Engineer: What surface does this minibinder cover on its target, the YlbF family regulator from Anaerostipes sp. 992a?

The target sequence, possibly one domain of the protein, is MTHRLIDSIKQSDYYRDYQECLKALKKKKDVYERFNQFRRQYYALTKDGQENFSEIEKLQQEYHALLVDTDVVEFMDAEDKVCAVMKDMYDTIAEGLEFDMDFMEG

The starting binder is MSEEEKKAVRRLLKRLERDARQAIRRGKGDPEDIRRLRAAVERVGRAFQAGEDLKALLRELAAEVRRFAKSAGVDPTFSVNVIAGLLAQ

Co-folded model of the target and the binder:
């Protein structure tokens, strides 16, 4: 079951677009490395649910040129679309199974 | 404004319209927050087409994005980061 769902996502236009955007971003090696640095720092500031607004603002200022780079913007949008599709599938499965979802939240 | 920045504006506005339409279709989010978001998107779009300075409108848009995202259960990360990049120019 899980392998068939993964194969379905991999055949989708969303996943193809994500992979194409990732390949384009990786061709700009210095941009790709800087983007990974940004994402790592952003994750560290947000992972515990803490509101580190001042530190996030400083990070955004430091990386401002990156945040409008065409390949970065297109990749971030494409990645978000795949994540949104995955969330929709998860919600649909949970609804269709009619389980008590309080136990399965996570 | 650079050609990269112009492309970022277009992508941002397209994404926010998609988010608003999705919220309507799914019955998620406060209708007033959705209306305000779409109005802010349109104001940025008009100023962008006219070649006007976007900074005040982008600040307003960021506030509306955050309000909308909270009520509709949308992750604002993409939109907020792109707006932040545009505002720092």
């Amino acid at each position: 079951m899980t392998h068939r769902l993964i194969d379905s996502i991999k055949q989708s236009d969303y996943y193809r677009d994500y992979q194409e955007c990732l390949k384009a971003l990786k061709k700009k090696k210095d941009v790709y490395e800087r983007f990974n640095q940004f994402r790592r720092q952003y994750y560290a500031l947000t992972k515990d649910g803490q509101e580190n607004f001042s530190e996030i603002e400083k990070l955004q200022q430091e990386y401002h040129a990156l945040l409008v780079d065409t390949d970065v913007v297109e990749f971030m949008d494409a990645e978000d679309k795949v994540c949104a599709v995955m969330k929709d599938m998860y919600d649909t499965i949970a609804e269709g199974l009619e389980f008590d979802m309080d136990f399965m939240e996570g | 404004m650079s050609e990269e920045e112009k492309k970022a504006v277009r992508r941002l506005l397209k994404r926010l319209e998609r988010d608003a339409r999705q919220a309507i279709r799914r019955g998620k989010g406060d209708p007033e927050d959705i209306r305000r978001l779409r109005a802010a998107v349109e104001r940025v779009g008009r100023a962008f087409q006219a070649g006007e300075d976007l900074k005040a409108l982008l600040r307003e848009l960021a506030a509306e994005v955050r309000r909308f995202a909270k009520s509709a259960g949308v992750d604002p990360t993409f939109s907020v980061n792109v707006i932040a990049g545009l505002l720092a120019q």

Analyst: It covers a mostly helical surface. The binder's helix 4 lies against target residues F38, Y42, Q60, H64, L67, V68, V73 and M76, many of them nonpolar. Its helix 1 also touches V68 and V73, and runs past the target's acidic D69, E74, D77, D80 and D88 and basic K81. All structures and binding outcomes here come from computational prediction, not measurement.

Engineer: What does the replacement E4N do in the binder's helix 1?

Analyst: It is predicted to boost binding. The binder's E4 sits near the target's D69, negative against negative, while neutral N4 hydrogen-bonds to the target's T70. Trading repulsion for a polar contact probably explains the gain. The binder's E5 and K7 also come to rest on the target's V68 and T70, although R15 and R18 lose some packing. This mutant becomes the best design so far, and E4N is carried forward.

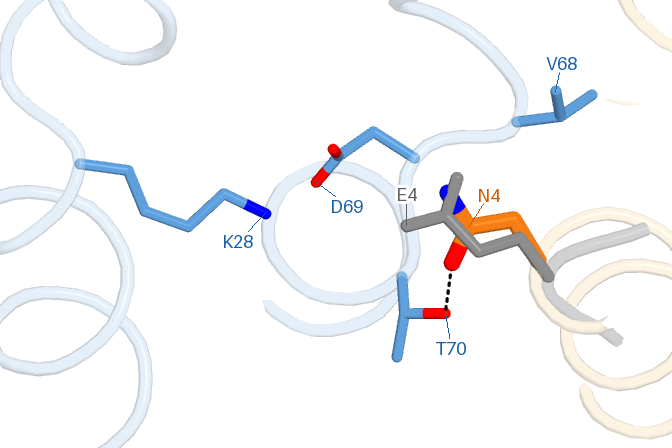
E4N near the target's V68, D69 and T70, with the old side chain gray, the new one orange and target residues blue. These views use one predicted model apiece and draw its polar contacts as dashes; some don't hold up in repeat predictions, and the text doesn't count them.

Engineer: And A88S, in helix 4?

Analyst: Predicted binding is about the same. Alanine and serine both sit against the target's H64, so the added hydroxyl seems to offer little. The replacement is not kept.

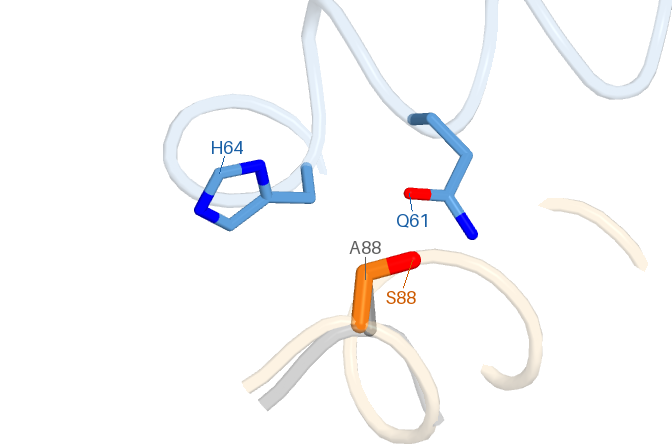
A88S with the target's Q61 and H64.

Engineer: How does R18Q in helix 1 fare?

Analyst: It performs much like the best design so far in silico, and is not adopted. The binder's R18 forms a salt bridge with the target's D77 but also lies near positive K81. Glutamine gives up both interactions and only grazes K81, so the lost attraction and repulsion may cancel.

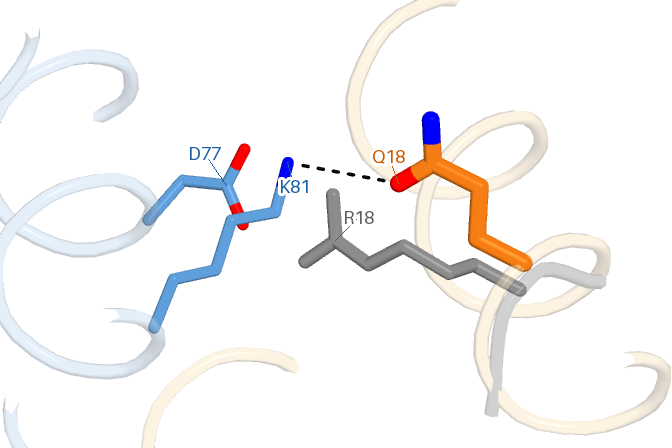
R18Q beside the target's D77 and K81.

Engineer: What about V82S together with A84L, both in helix 4?

Analyst: That mutant is a far poorer predicted binder, and is dropped. The binder's V82 normally rests on the target's V73, and A84 on Q60, but the mutant cannot be placed reliably. Serine may remove nonpolar contact, or leucine may crowd the interface; the pair cannot tell us which.

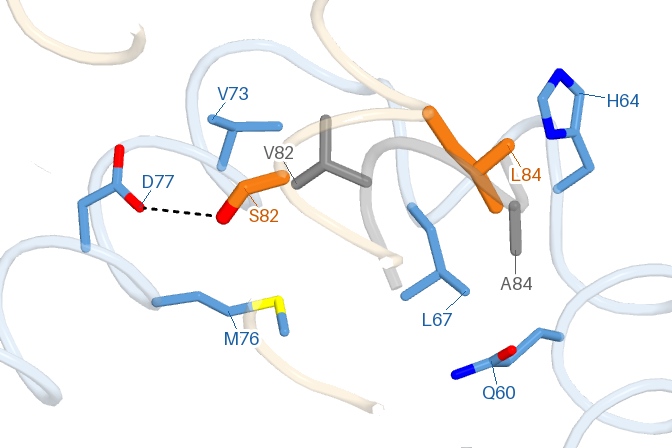
V82S and A84L among the target's Q60, H64, L67, V73, M76 and D77.

Engineer: What happens with F78W in the same helix?

Analyst: It is predicted to diminish binding sharply, so phenylalanine stays. Both rings lie against the target's V73, M76 and D77, and tryptophan even adds a hydrogen bond to the V73 backbone. The binder's R11 shifts its packing from the target's D77 to E74. The larger ring may disturb the fit, but these contacts do not explain so large a loss.

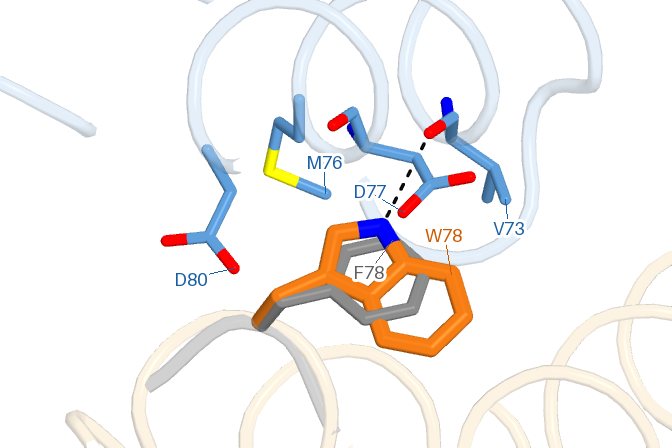
F78W with the target's V73, M76, D77 and D80.

Engineer: How does N4W in helix 1 compare?

Analyst: It is predicted to bind far more weakly, and N4 is retained. No dependable bound arrangement emerges. The replacement removes the asparagine that hydrogen-bonds to the target's T70, and a bulky ring plausibly suits this spot much less than a compact, neutral amide.

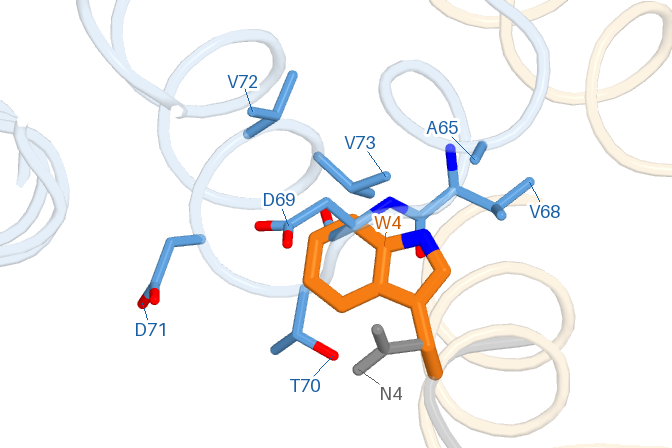
N4W laid onto the earlier design's pose, near the target's V68, D69, T70 and V73.

Engineer: What does L86Y do in helix 4?

Analyst: It underperforms badly in silico and is set aside. The binder's L86 packs against the target's V68, whereas tyrosine hardly reaches it. The binder's K7 also leaves the target's T70, while A88 picks up Q61. A long, flat ring apparently cannot reproduce leucine's fit.

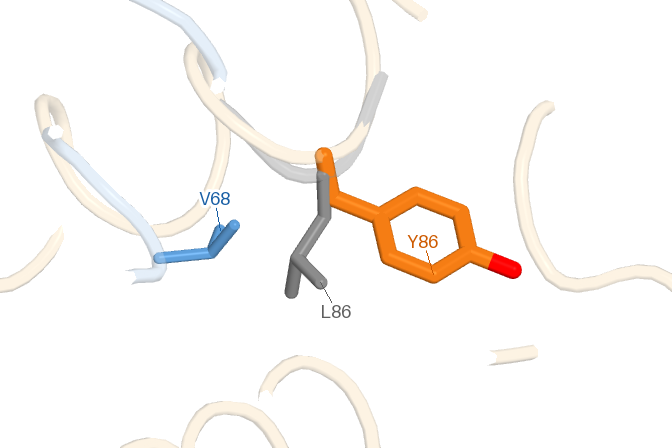
L86Y next to the target's V68.

Engineer: And L86D at that position?

Analyst: This is also a much poorer predicted binder, so leucine remains. Where the mutant would sit is uncertain. Aspartate is short and charged, and burying it against the target's V68 would be costly. Taken with tyrosine, this suggests that both shape and nonpolar character matter here.

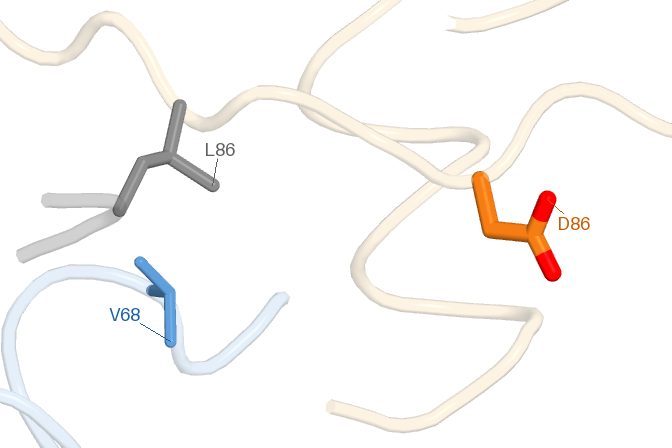
L86D laid onto the earlier design's pose, with the target's V68.

Engineer: What comes of combining V82L and G85A in helix 4?

Analyst: The pair is predicted to diminish binding greatly, and neither is kept. L82 still touches the target's V73, and A85 packs against H64 and L67, which glycine only skims. The binder's A88 gains the target's Q61, while N81 loses L67. The extra bulk might displace the helix, but this mutant cannot assign blame to either replacement.

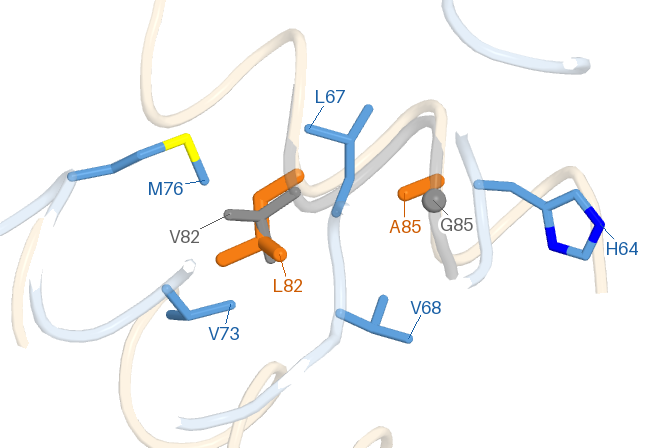
V82L and G85A with the target's H64, L67, V68, V73 and M76.

Engineer: What about V82L alone?

Analyst: It too is predicted to bind much more weakly, and is discarded. Leucine keeps valine's contact with the target's V73, but the binder's E5 comes off V68 and N81 comes off L67. The longer side chain may prop the surfaces apart. Since V82L is enough for a large loss, the effect of G85A remains unknown.

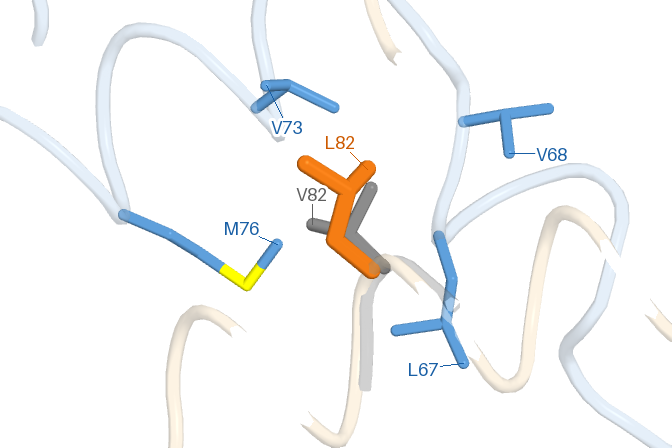
V82L among the target's L67, V68, V73 and M76.

Engineer: How does R26K in helix 1 turn out?

Analyst: It leaves predicted binding essentially unchanged. Lysine preserves arginine's salt bridge to the target's D88, so either positive side chain seems to serve. The best design so far keeps R26.

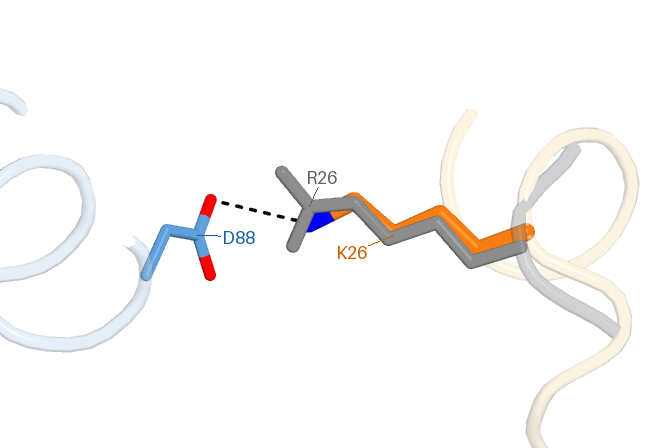
R26K opposite the target's D88.

Engineer: And E5W with R18N, also in helix 1?

Analyst: This mutant is about as good a predicted binder, and is not carried forward. Tryptophan only brushes the target's V68, where E5 packs. N18 has no stable partner, losing both the salt bridge to the target's D77 and the repulsion from K81. Both positions look tolerant, though opposing effects could be hidden.

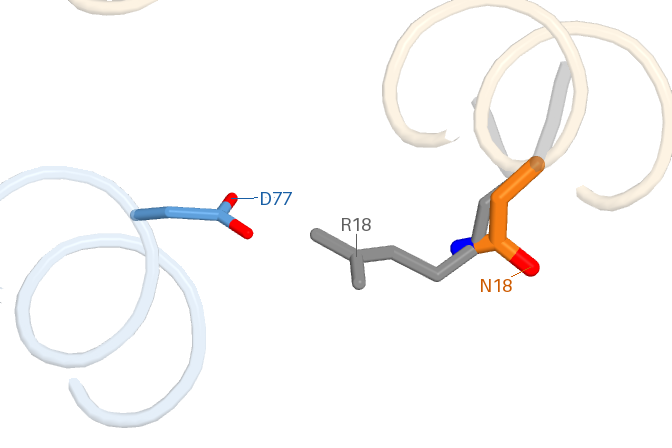
R18N with the target's D77.

Engineer: What does R26E in helix 1 do alongside N81E in helix 4?

Analyst: Together they underperform by a wide margin in silico, and both are dropped. The mutant has no trustworthy placement. R26E turns the partner of the target's D88 into a like charge. N81E introduces charge where the binder's asparagine packs against the target's F38 and L67 and hydrogen-bonds to Q60. Either could be responsible.

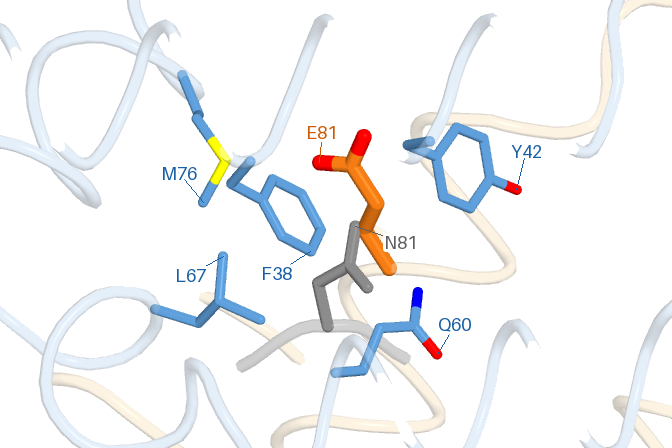
N81E with the target's F38, Y42, Q60, L67 and M76.

Engineer: What is the outcome for V82T in helix 4?

Analyst: It is a far poorer predicted binder, so valine stays. Threonine has nearly the same shape, with a hydroxyl in place of a methyl. It loses the packing on the target's V73 and makes only glancing contact with L67, V68 and M76, while the binder's N81 trades L67 for Y42. Considering leucine and serine too, this site seems to need both valine's size and its nonpolar surface.

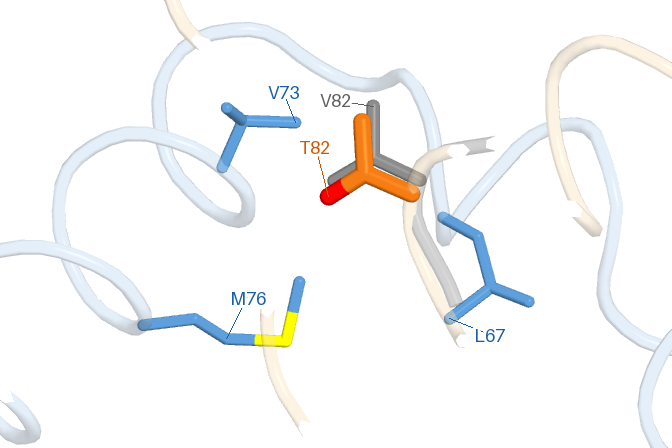
V82T near the target's L67, V73 and M76.

Engineer: How about N81V, one residue earlier?

Analyst: The prediction is for much weaker binding, and the replacement is rejected. No reliable complex is obtained. Valine might seem suited to the target's F38 and L67, but its side chain cannot hydrogen-bond to Q60. A neutral amide that both packs and bonds is probably valuable here, which also fits the mutant containing N81E.

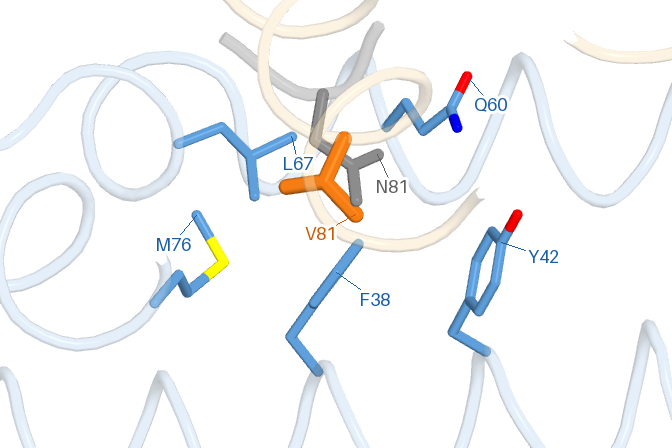
N81V among the target's F38, Y42, Q60, L67 and M76.

Engineer: What follows from K7S in helix 1 plus V80I in helix 4?

Analyst: They perform on a par with the best design so far in silico, and are not kept. Serine retains little of K7's contact with the target's T70, and isoleucine, like valine, merely skims the target's Q60. Both positions appear peripheral.

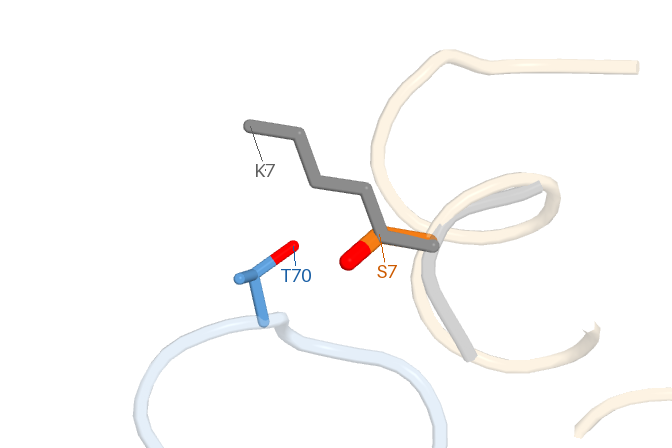
K7S beside the target's T70.

Engineer: And F78L with A88Q, both in helix 4?

Analyst: The combination is predicted to diminish binding severely and is left behind. Its bound position is unclear. Leucine may cover the target's V73, M76 and D77 less well than phenylalanine, or glutamine may be too long beside H64. The tryptophan result suggests that the binder's position 78 is shape-sensitive, but neither replacement is isolated here.

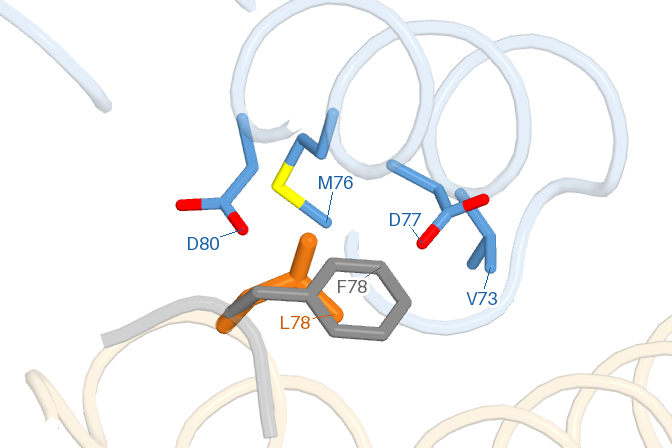
F78L with the target's V73, M76, D77 and D80.

Engineer: What does E5I do in helix 1?

Analyst: It makes no clear difference to predicted binding, so E5 stays. Isoleucine lies against the target's V68 as glutamate does. Glutamate's methylene groups may already supply what little nonpolar contact this position needs.

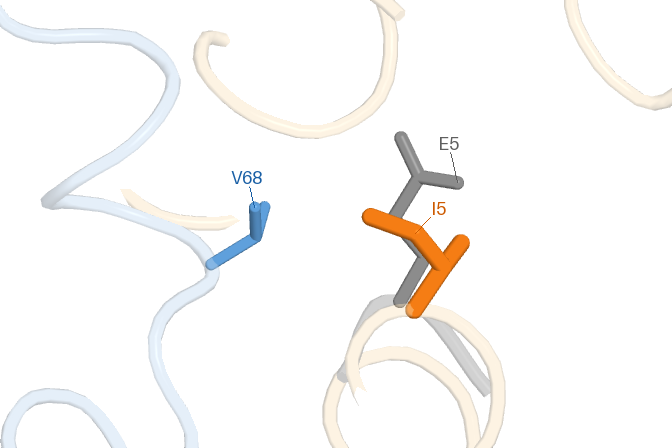
E5I against the target's V68.

Engineer: What about R15H together with Q22E in that helix?

Analyst: This mutant outperforms the best design so far in silico, and both replacements are carried forward. The binder's R15 forms salt bridges with the target's D77 and D80, whereas H15 hydrogen-bonds to D77 and packs against D80. Neither Q22 nor E22 holds a steady target contact. The binder's R18 gains packing on the target's K81, and Q89 bonds to the H64 backbone, although D19 now lies near the like-charged D80. A closer fit may outweigh the lost salt bridges, but the gain cannot be credited to either replacement alone.

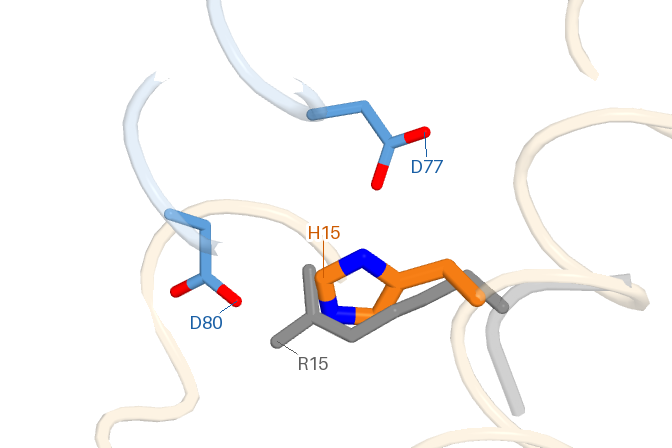
R15H with the target's D77 and D80.

Engineer: Which design is best overall?

Analyst: The one carrying E4N, R15H and Q22E. It is a far better predicted binder than the starting design, and its interface is modelled with confidence.

Its sequence is MSENEKKAVRRLLKHLERDAREAIRRGKGDPEDIRRLRAAVERVGRAFQAGEDLKALLRELAAEVRRFAKSAGVDPTFSVNVIAGLLAQ

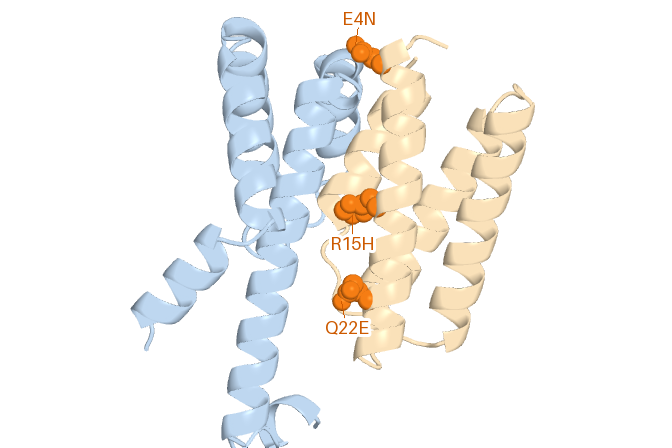
The final complex, with the target pale blue, the binder pale orange and side chains that differ from the start as orange spheres.

Engineer: So what does this target want from a binder?

Analyst: The predictions favor a closely fitted helix 4. The binder's F78 supplies a phenyl ring over the target's V73, M76 and D77, and N81 a neutral amide against F38, L67 and Q60. V82 provides a small, branched, nonpolar side chain on V73, and L86 an aliphatic one on V68. Every mutant altering one of these four binder positions is predicted to bind far more weakly, so added bulk or charge is best avoided there, as is a change in polarity.

On helix 1, the predictions favor asparagine at position 4, bonding to the target's T70, over an acid beside D69 or a bulky ring. They also favor H15 at the target's D77 and D80, in combination with E22. Arginine or lysine at binder position 26 pairs with the target's D88, and R11 bridges to E74 and D77, though it is never replaced. Binder positions 5, 7, 18 and 80 appear forgiving, and 88 accepts serine. Overall, the predictions favor preserving the snug nonpolar fit of helix 4 while tuning the polar contacts along helix 1.